Our starting design was a nanobody of 126 residues, seated against a mostly helical patch of ribonuclease P protein component 2 from a Candidatus Woesearchaeota archaeon.

Here is the target: MKPILPSLREKNRYIVYALKSDKKLKFDDIKMAIEKAHLDFLGELGSASSGIRVMDHFSQNKGIVKVNSKFLDKSRVALMMMDKVKGSKVEVKNVGVSGTLKKAKAKFFNNGGGV

And here is the starting nanobody: EVQLLESGGGLVQAGDSLRLSCAASGRIESVFSIGWFRQAPGKEREFVAAILWKAGMTYYADSVKGRFTISRDNAKNTVYLQMNSLKPEDTAIYYCAASENLREEAVYKPGEYAYWGQGTQVTVSS

Folding the sequences together gives this model.
Amino acid sequence: MKPILPSLREKNRYIVYALKSDKKLKFDDIKMAIEKAHLDFLGELGSASSGIRVMDHFSQNKGIVKVNSKFLDKSRVALMMMDKVKGSKVEVKNVGVSGTLKKAKAKFFNNGGGV
Amino acid sequence: EVQLLESGGGLVQAGDSLRLSCAASGRIESVFSIGWFRQAPGKEREFVAAILWKAGMTYYADSVKGRFTISRDNAKNTVYLQMNSLKPEDTAIYYCAASENLREEAVYKPGEYAYWGQGTQVTVSS
């Protein structure tokens, strides 16, 4: 009888986040802040284990974070606790979660259009 | 400064339930987590349960999992500890504490909590 190795069942989740800020923010600064928030909450080992990746897609003040599904709730916590980007005050909201990047883009980045 | 006030302790029989309350006031915007700790006579203070103030994620000591439930009411700035199936070994002074430390691991550590309530006695008779 053979155990199933955890790596053979690894799944990802795509978190759509929204930013509210008084100032225009550069994406690279947003990405660094998101990475720092995960390091602060999870530590280096925990952040690495989460498989966090800040996706390049950013529009409508919204972006996407990819994480291992086991870290979904913890990544949402890290995002919720983020309050600054390069010194500028921000508020981060969870917009939604999808199982694929394609679904995340289709569902949360359209103006409610049903095409 | 954060002020914490516990209530709801008392004397009960084994198998009974109690609900503890922890009302928070002051600079609660800086609070990351609220935890419950307990101290029996002659023993060190030990972790019981914690909740992340804003995010709502919960943490439990193994000895209370399945029996205790921590929750919050942000409108009342209050955290609750529902204690079911109480045992004599749950007898202790229960303290509410608040931490500003953002690290998840710090949730379990009494030394990482800067603000403490006065405690409420829970006594479970056999």

Every structure and outcome here was computed, with no experiment behind it. I number residues sequentially along each chain, not by an antibody scheme.

From CDR1, Phe32 lay against the target's Phe41 and Met81. From CDR2, Leu52 met target Phe41 and Val77, Ala55 met Val77 and Met80, and Met57 stretched across Asp73, Lys74 and Val77. In CDR3, Arg103 hydrogen-bonded to the backbone of target Asp40 and rested on Gly43. Its neighbour Glu104 lay against target Phe41 and Lys74, making a backbone-to-backbone hydrogen bond with the first and a salt bridge with the second. Each trial altered the best nanobody so far, which I'll call the working design.

Trial 1 made the changes Y59E and L102Y, and for this binder they were predicted to hinder binding severely. Tyr59 had only grazed target Phe41, and Leu102 had grazed Asp40 and Phe41. The variant could not be placed reliably, and those faint contacts don't explain so large a loss.

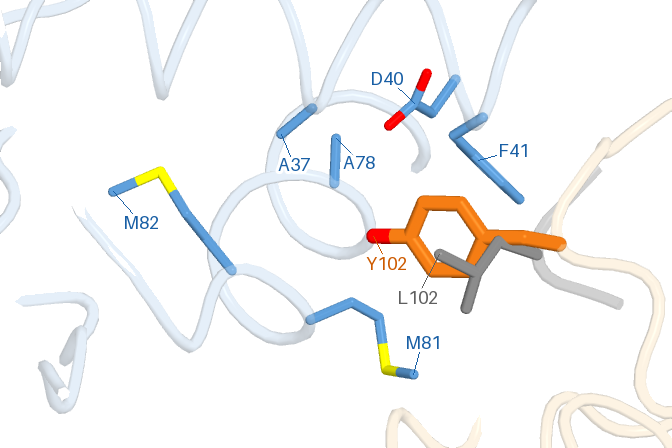
L102Y is shown near target Asp40, Phe41 and Met81, with the old side chain gray, the new one orange and target residues blue. Here and below, any dashes link polar atoms that lie close in one sampled model; the discussion ignores those that don't recur across predictions.

Once K54I and E104Y were made in trial 2, the modelled interaction was badly undermined. Lys54 had merely brushed target Met80, whereas Glu104 had supplied the salt bridge to Lys74. Two charges went at once, and without a trustworthy pose we can't assign the loss to either.

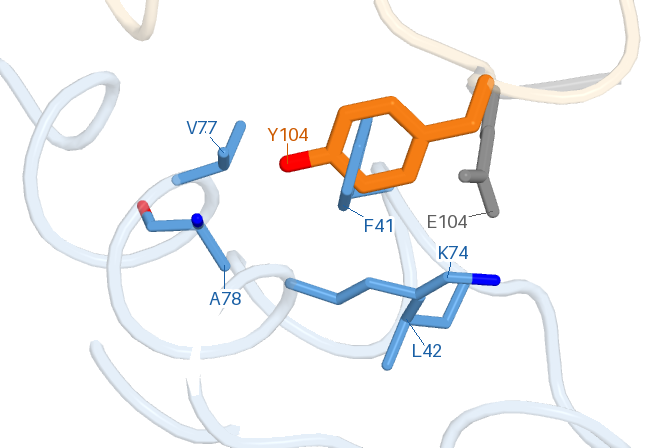
E104Y is laid onto the earlier design's pose, beside target Phe41, Leu42 and Lys74.

With R103N and E104W in trial 3, the predicted interface was far worse than the working design's. No dependable pose emerged. Asparagine may be too short to reach the backbone of target Asp40 as arginine had, and tryptophan cannot form a salt bridge, but the two effects weren't separated.

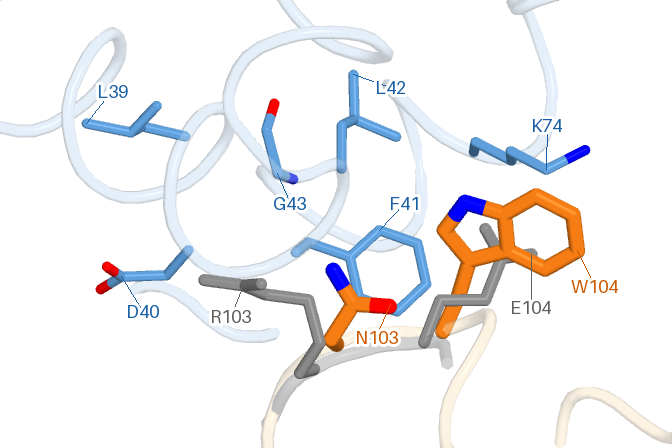
E104W and R103N are shown with target Asp40, Phe41, Gly43 and Lys74.

Trial 4 brought L52A and A55K, and expected affinity declined steeply. Both original residues had touched target Val77 on a hydrophobic surface. The new pose was uncertain, but trimming leucine plausibly left a gap, while lysine would bring a charge to nonpolar surroundings.

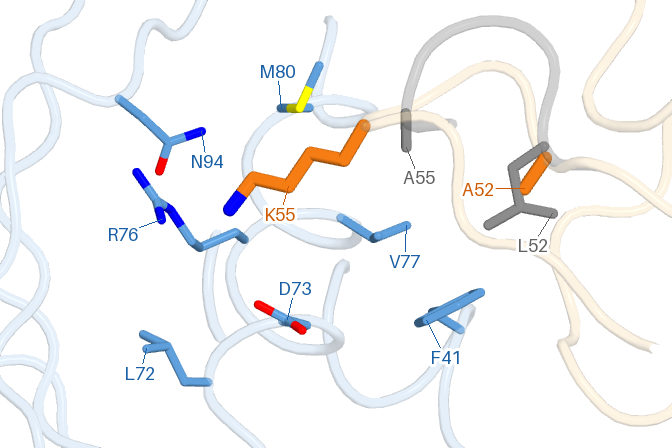
A55K and L52A are laid onto the earlier design's pose, near target Phe41, Val77 and Met80.

After F32L and L102D in trial 5, computed binding was far worse than the working design's. Again there was no reliable placement. Leucine may not span target Phe41 and Met81 as the ring of Phe32 had, and an aspartate at binder position 102 might repel target Asp40.

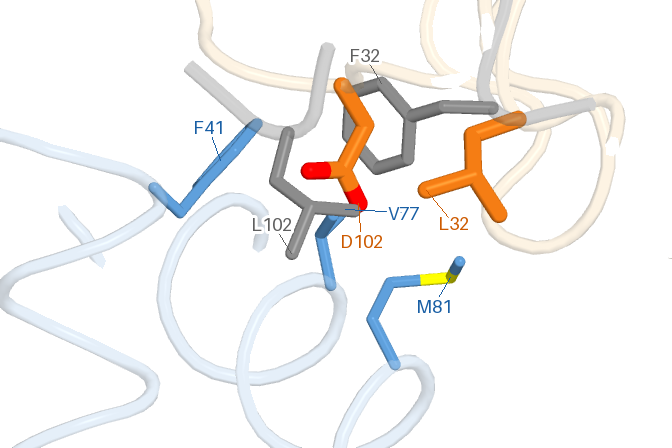
The F32L and L102D variant is laid onto the earlier design's pose, with target Phe41, Val77 and Met81.

In trial 6, F32Y and M57L were predicted to hinder binding. Tyr32 kept target Met81 but lost Phe41. Leu57 kept target Val77 but no longer reached Asp73 or Lys74, which suggests that methionine's longer, flexible chain followed this helix better.

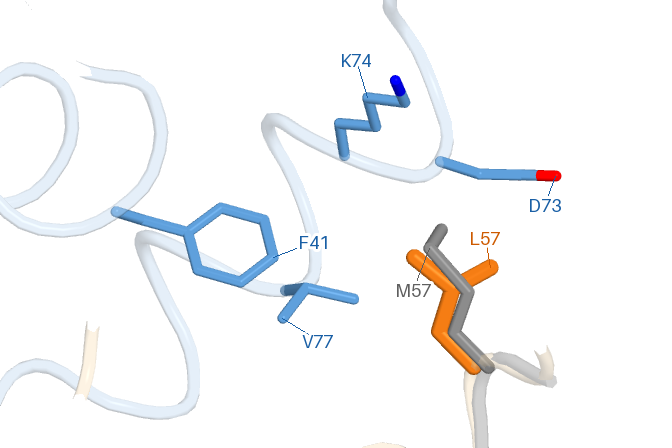
M57L is shown beside target Asp73, Lys74 and Val77.

Once L52W and R103W were made in trial 7, the computed interaction was greatly weakened. The variant found no convincing pose. Tryptophan may have crowded the space Leu52 occupied by target Phe41 and Val77, and at binder position 103 it replaced the arginine that had bonded to target Asp40.

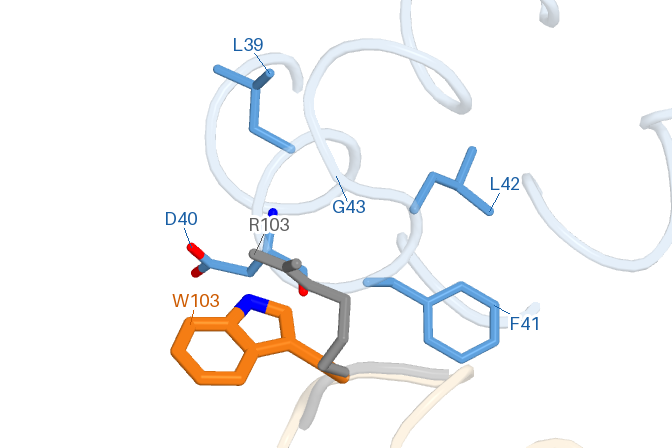
R103W is laid onto the earlier design's pose, along target Leu39 to Gly43.

With Y59F and L102I in trial 8, the predicted interface was better than the working design's. Phe59 had no steady contact, where tyrosine had skimmed target Phe41. Ile102, however, settled against target Asp40, which leucine had only brushed. Isoleucine branches closer to the backbone and may have fitted more snugly, though neither change was tested alone. Both were carried forward into the working design.

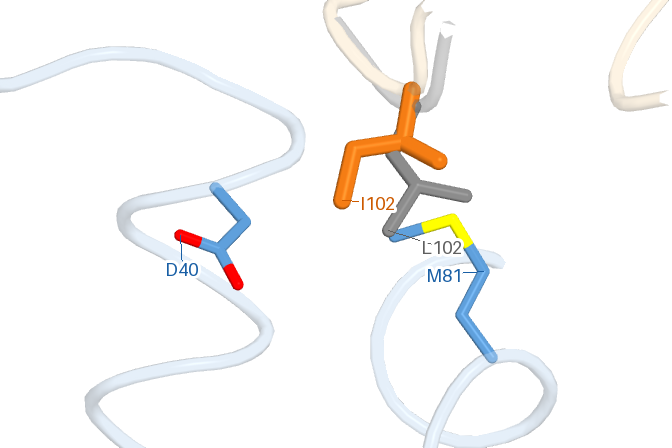
L102I is shown with target Asp40 and Met81.

Trial 9 introduced R103T and E104M, and expected affinity fell far below that of the new working design. Thr103 hardly reached the target, losing the hydrogen bond to Asp40 and the contact with Gly43. Met104 kept the backbone bond to target Phe41 and added Leu42, but gave up the salt bridge. The extra packing apparently couldn't cover those losses.

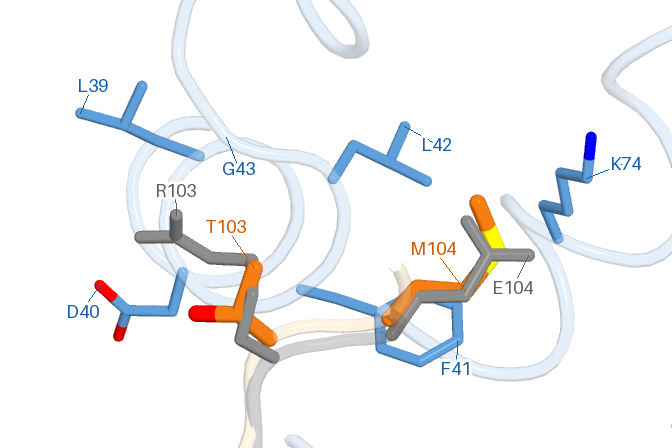
E104M and R103T are shown with target Asp40, Phe41, Leu42 and Lys74.

After F32L and L52V in trial 10, modelled binding was much worse than the working design's. Both smaller side chains lost target Phe41 and lay only against Met81, with Val52 giving up Val77 too. The binder's Ile102 also gained target Met81, while its Met57 lost Asp73. I read this as a sign that gathering around Met81 was no substitute for enclosing Phe41.

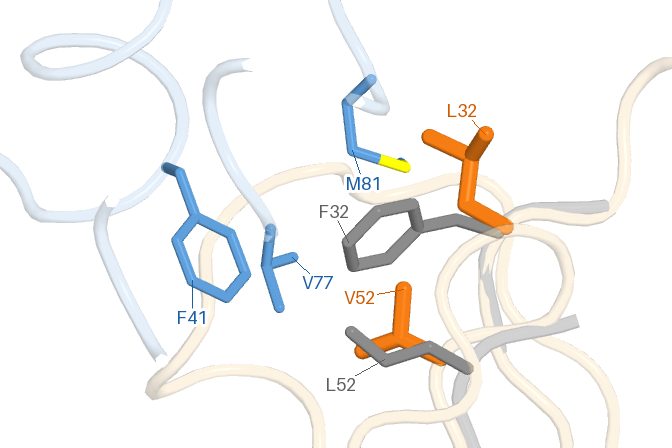
L52V and F32L are shown with target Phe41, Val77 and Met81.

In trial 11, F32Y and E104W were predicted to be roughly neutral for binding. Tyr32 again lost target Phe41. Trp104 gave up the salt bridge but kept the backbone bond and covered target Phe41, Leu42 and Lys74. Elsewhere, Ile102 gained target Met81, Leu52 lost target Val77, and Arg103 gained target Leu42 while losing its bond to Asp40. Gains and losses seem to have balanced, so neither that bond nor the salt bridge was indispensable.

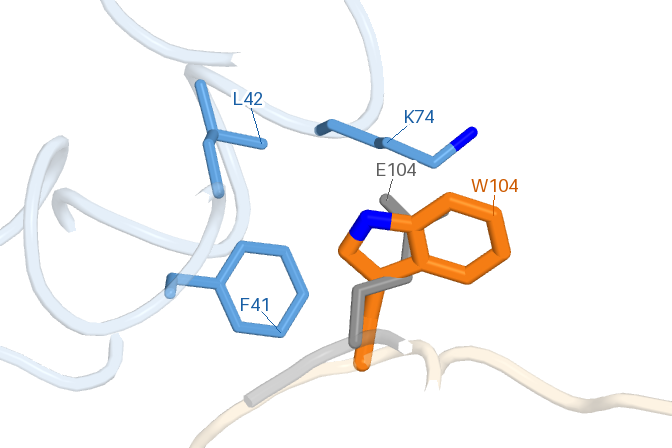
E104W is shown against target Phe41, Leu42 and Lys74.

Once A55M and R103E were made in trial 12, the predicted interaction was sharply undermined. Met55 kept target Val77 and exchanged Met80 for Met81, which the binder's Ile102 also reached. Glu103 lost arginine's contacts and only skimmed target Asp40 and Phe41. Beyond the loss of arginine's reach, an acid so near Asp40 may have added repulsion.

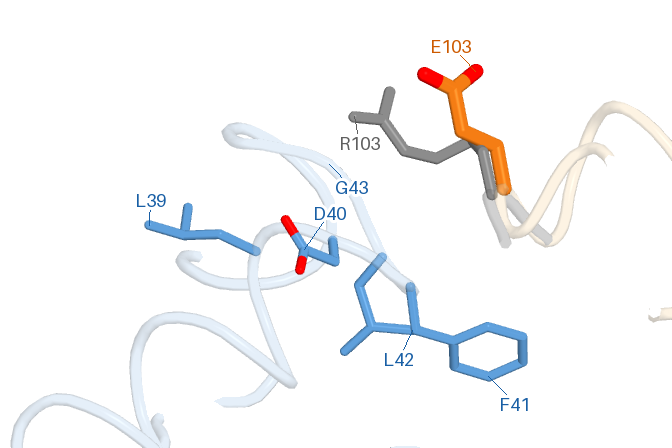
R103E is shown along target Leu39 to Gly43.

With K54R and E104Q in trial 13, the computed interface was worse than the working design's. Arg54 stayed at the fringe, grazing target Met80 and Met81. Gln104 kept its hold on target Phe41 but offered Lys74 a hydrogen bond in place of the salt bridge, and Leu52 slipped off target Val77. Giving up the charge pair without adding packing may have been the cost.

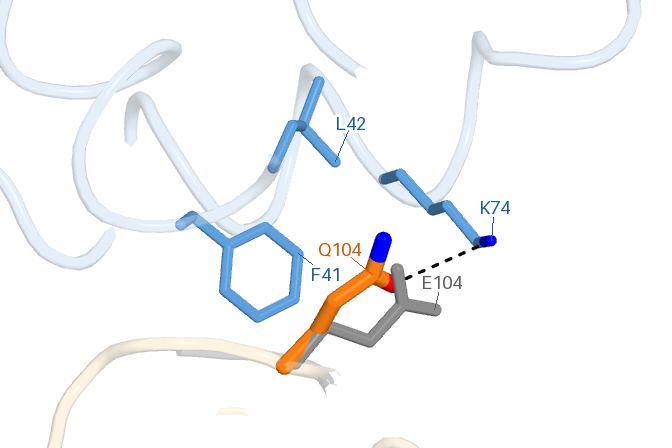
E104Q is shown with target Phe41, Leu42 and Lys74.

Trial 14 paired L52I with E104L, and expected affinity declined. Ile52 held target Phe41 but lost Val77. Leu104 retained the backbone bond and the contacts with target Phe41 and Lys74, yet had no salt bridge and did not pick up Leu42. Apparently nothing made up for what was lost.

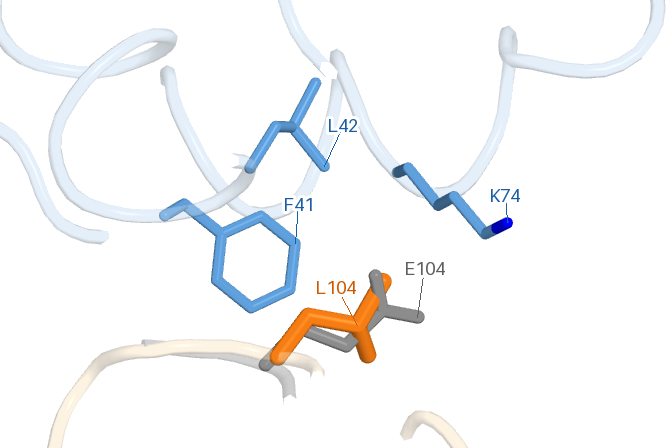
E104L is shown near target Phe41, Leu42 and Lys74.

After L52F and I102A in trial 15, predicted binding was worse than the working design's. Phe52 kept target Phe41 and traded Val77 for Met81, while the binder's Phe32 came off Phe41, perhaps because the two rings competed for room. Little Ala102 only brushed target Asp40, where isoleucine had rested firmly.

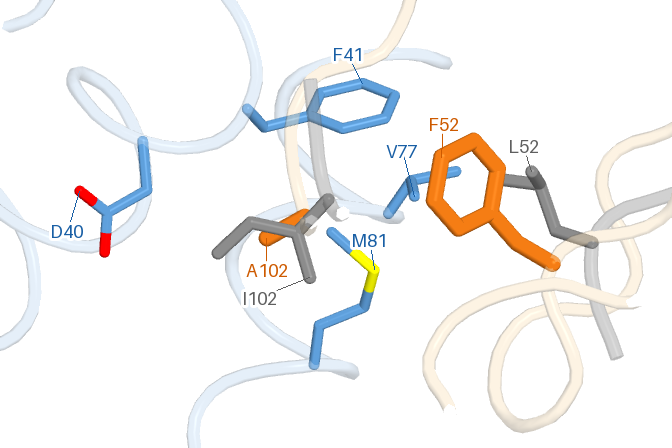
L52F and I102A are shown with target Asp40, Phe41, Val77 and Met81.

In trial 16, A55Y and E104Y were predicted to help binding. Tyr55 kept target Val77 and Met80 and extended to Met81. Tyr104 surrendered the salt bridge but preserved the backbone bond and spread over target Phe41, Leu42 and Lys74. Ile102 gained target Met81 and Arg103 gained target Leu42, still bonded to Asp40, although Leu52 lost target Val77. Broad rings plausibly suited these nonpolar surfaces, including the hydrocarbon stem of the lysine. Remember that E104Y had fared badly alongside K54I on the starting design, so context mattered, and the credit goes to the pair. Both changes were kept.

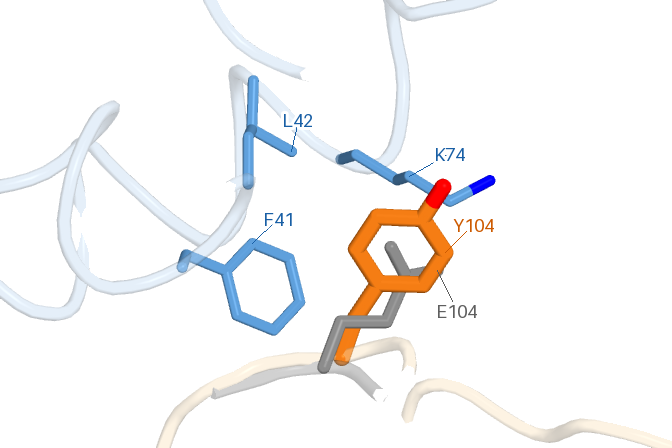
E104Y is shown against target Phe41, Leu42 and Lys74.

That gave the best design overall, carrying A55Y, Y59F, L102I and E104Y. Its interface was modelled with confidence, and its predicted binding was far better than at the start.

Here is its sequence: EVQLLESGGGLVQAGDSLRLSCAASGRIESVFSIGWFRQAPGKEREFVAAILWKYGMTFYADSVKGRFTISRDNAKNTVYLQMNSLKPEDTAIYYCAASENIRYEAVYKPGEYAYWGQGTQVTVSS

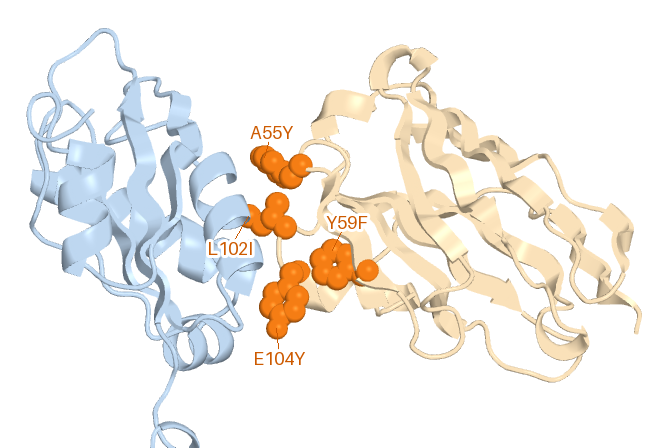
The whole final complex is shown with the target pale blue, the binder pale orange and the side chains that differ from the start as orange spheres.

So what did this target want from a binder? The predictions favored hydrophobic cover over its Phe41, Leu42, Val77, Met80 and Met81. On the nanobody, that meant phenylalanine at 32 and leucine at 52 around target Phe41, an aromatic ring at 55, flexible methionine at 57, and isoleucine at 102. They favored arginine at 103, reaching the backbone of target Asp40, and every trial that replaced it fared far worse. At binder position 104, they favored a backbone bond to target Phe41 and a large aromatic side chain reaching Leu42, which in suitable company could replace the salt bridge.

They disfavored shrinking binder positions 32 or 102, reshaping 52, shortening 57, placing acids near target Asp40, and putting a charge at binder position 55. Binder positions 54 and 59 made little direct contact, though that didn't prove them free to vary. Since every change came with a partner, take these as predicted preferences drawn from pairs.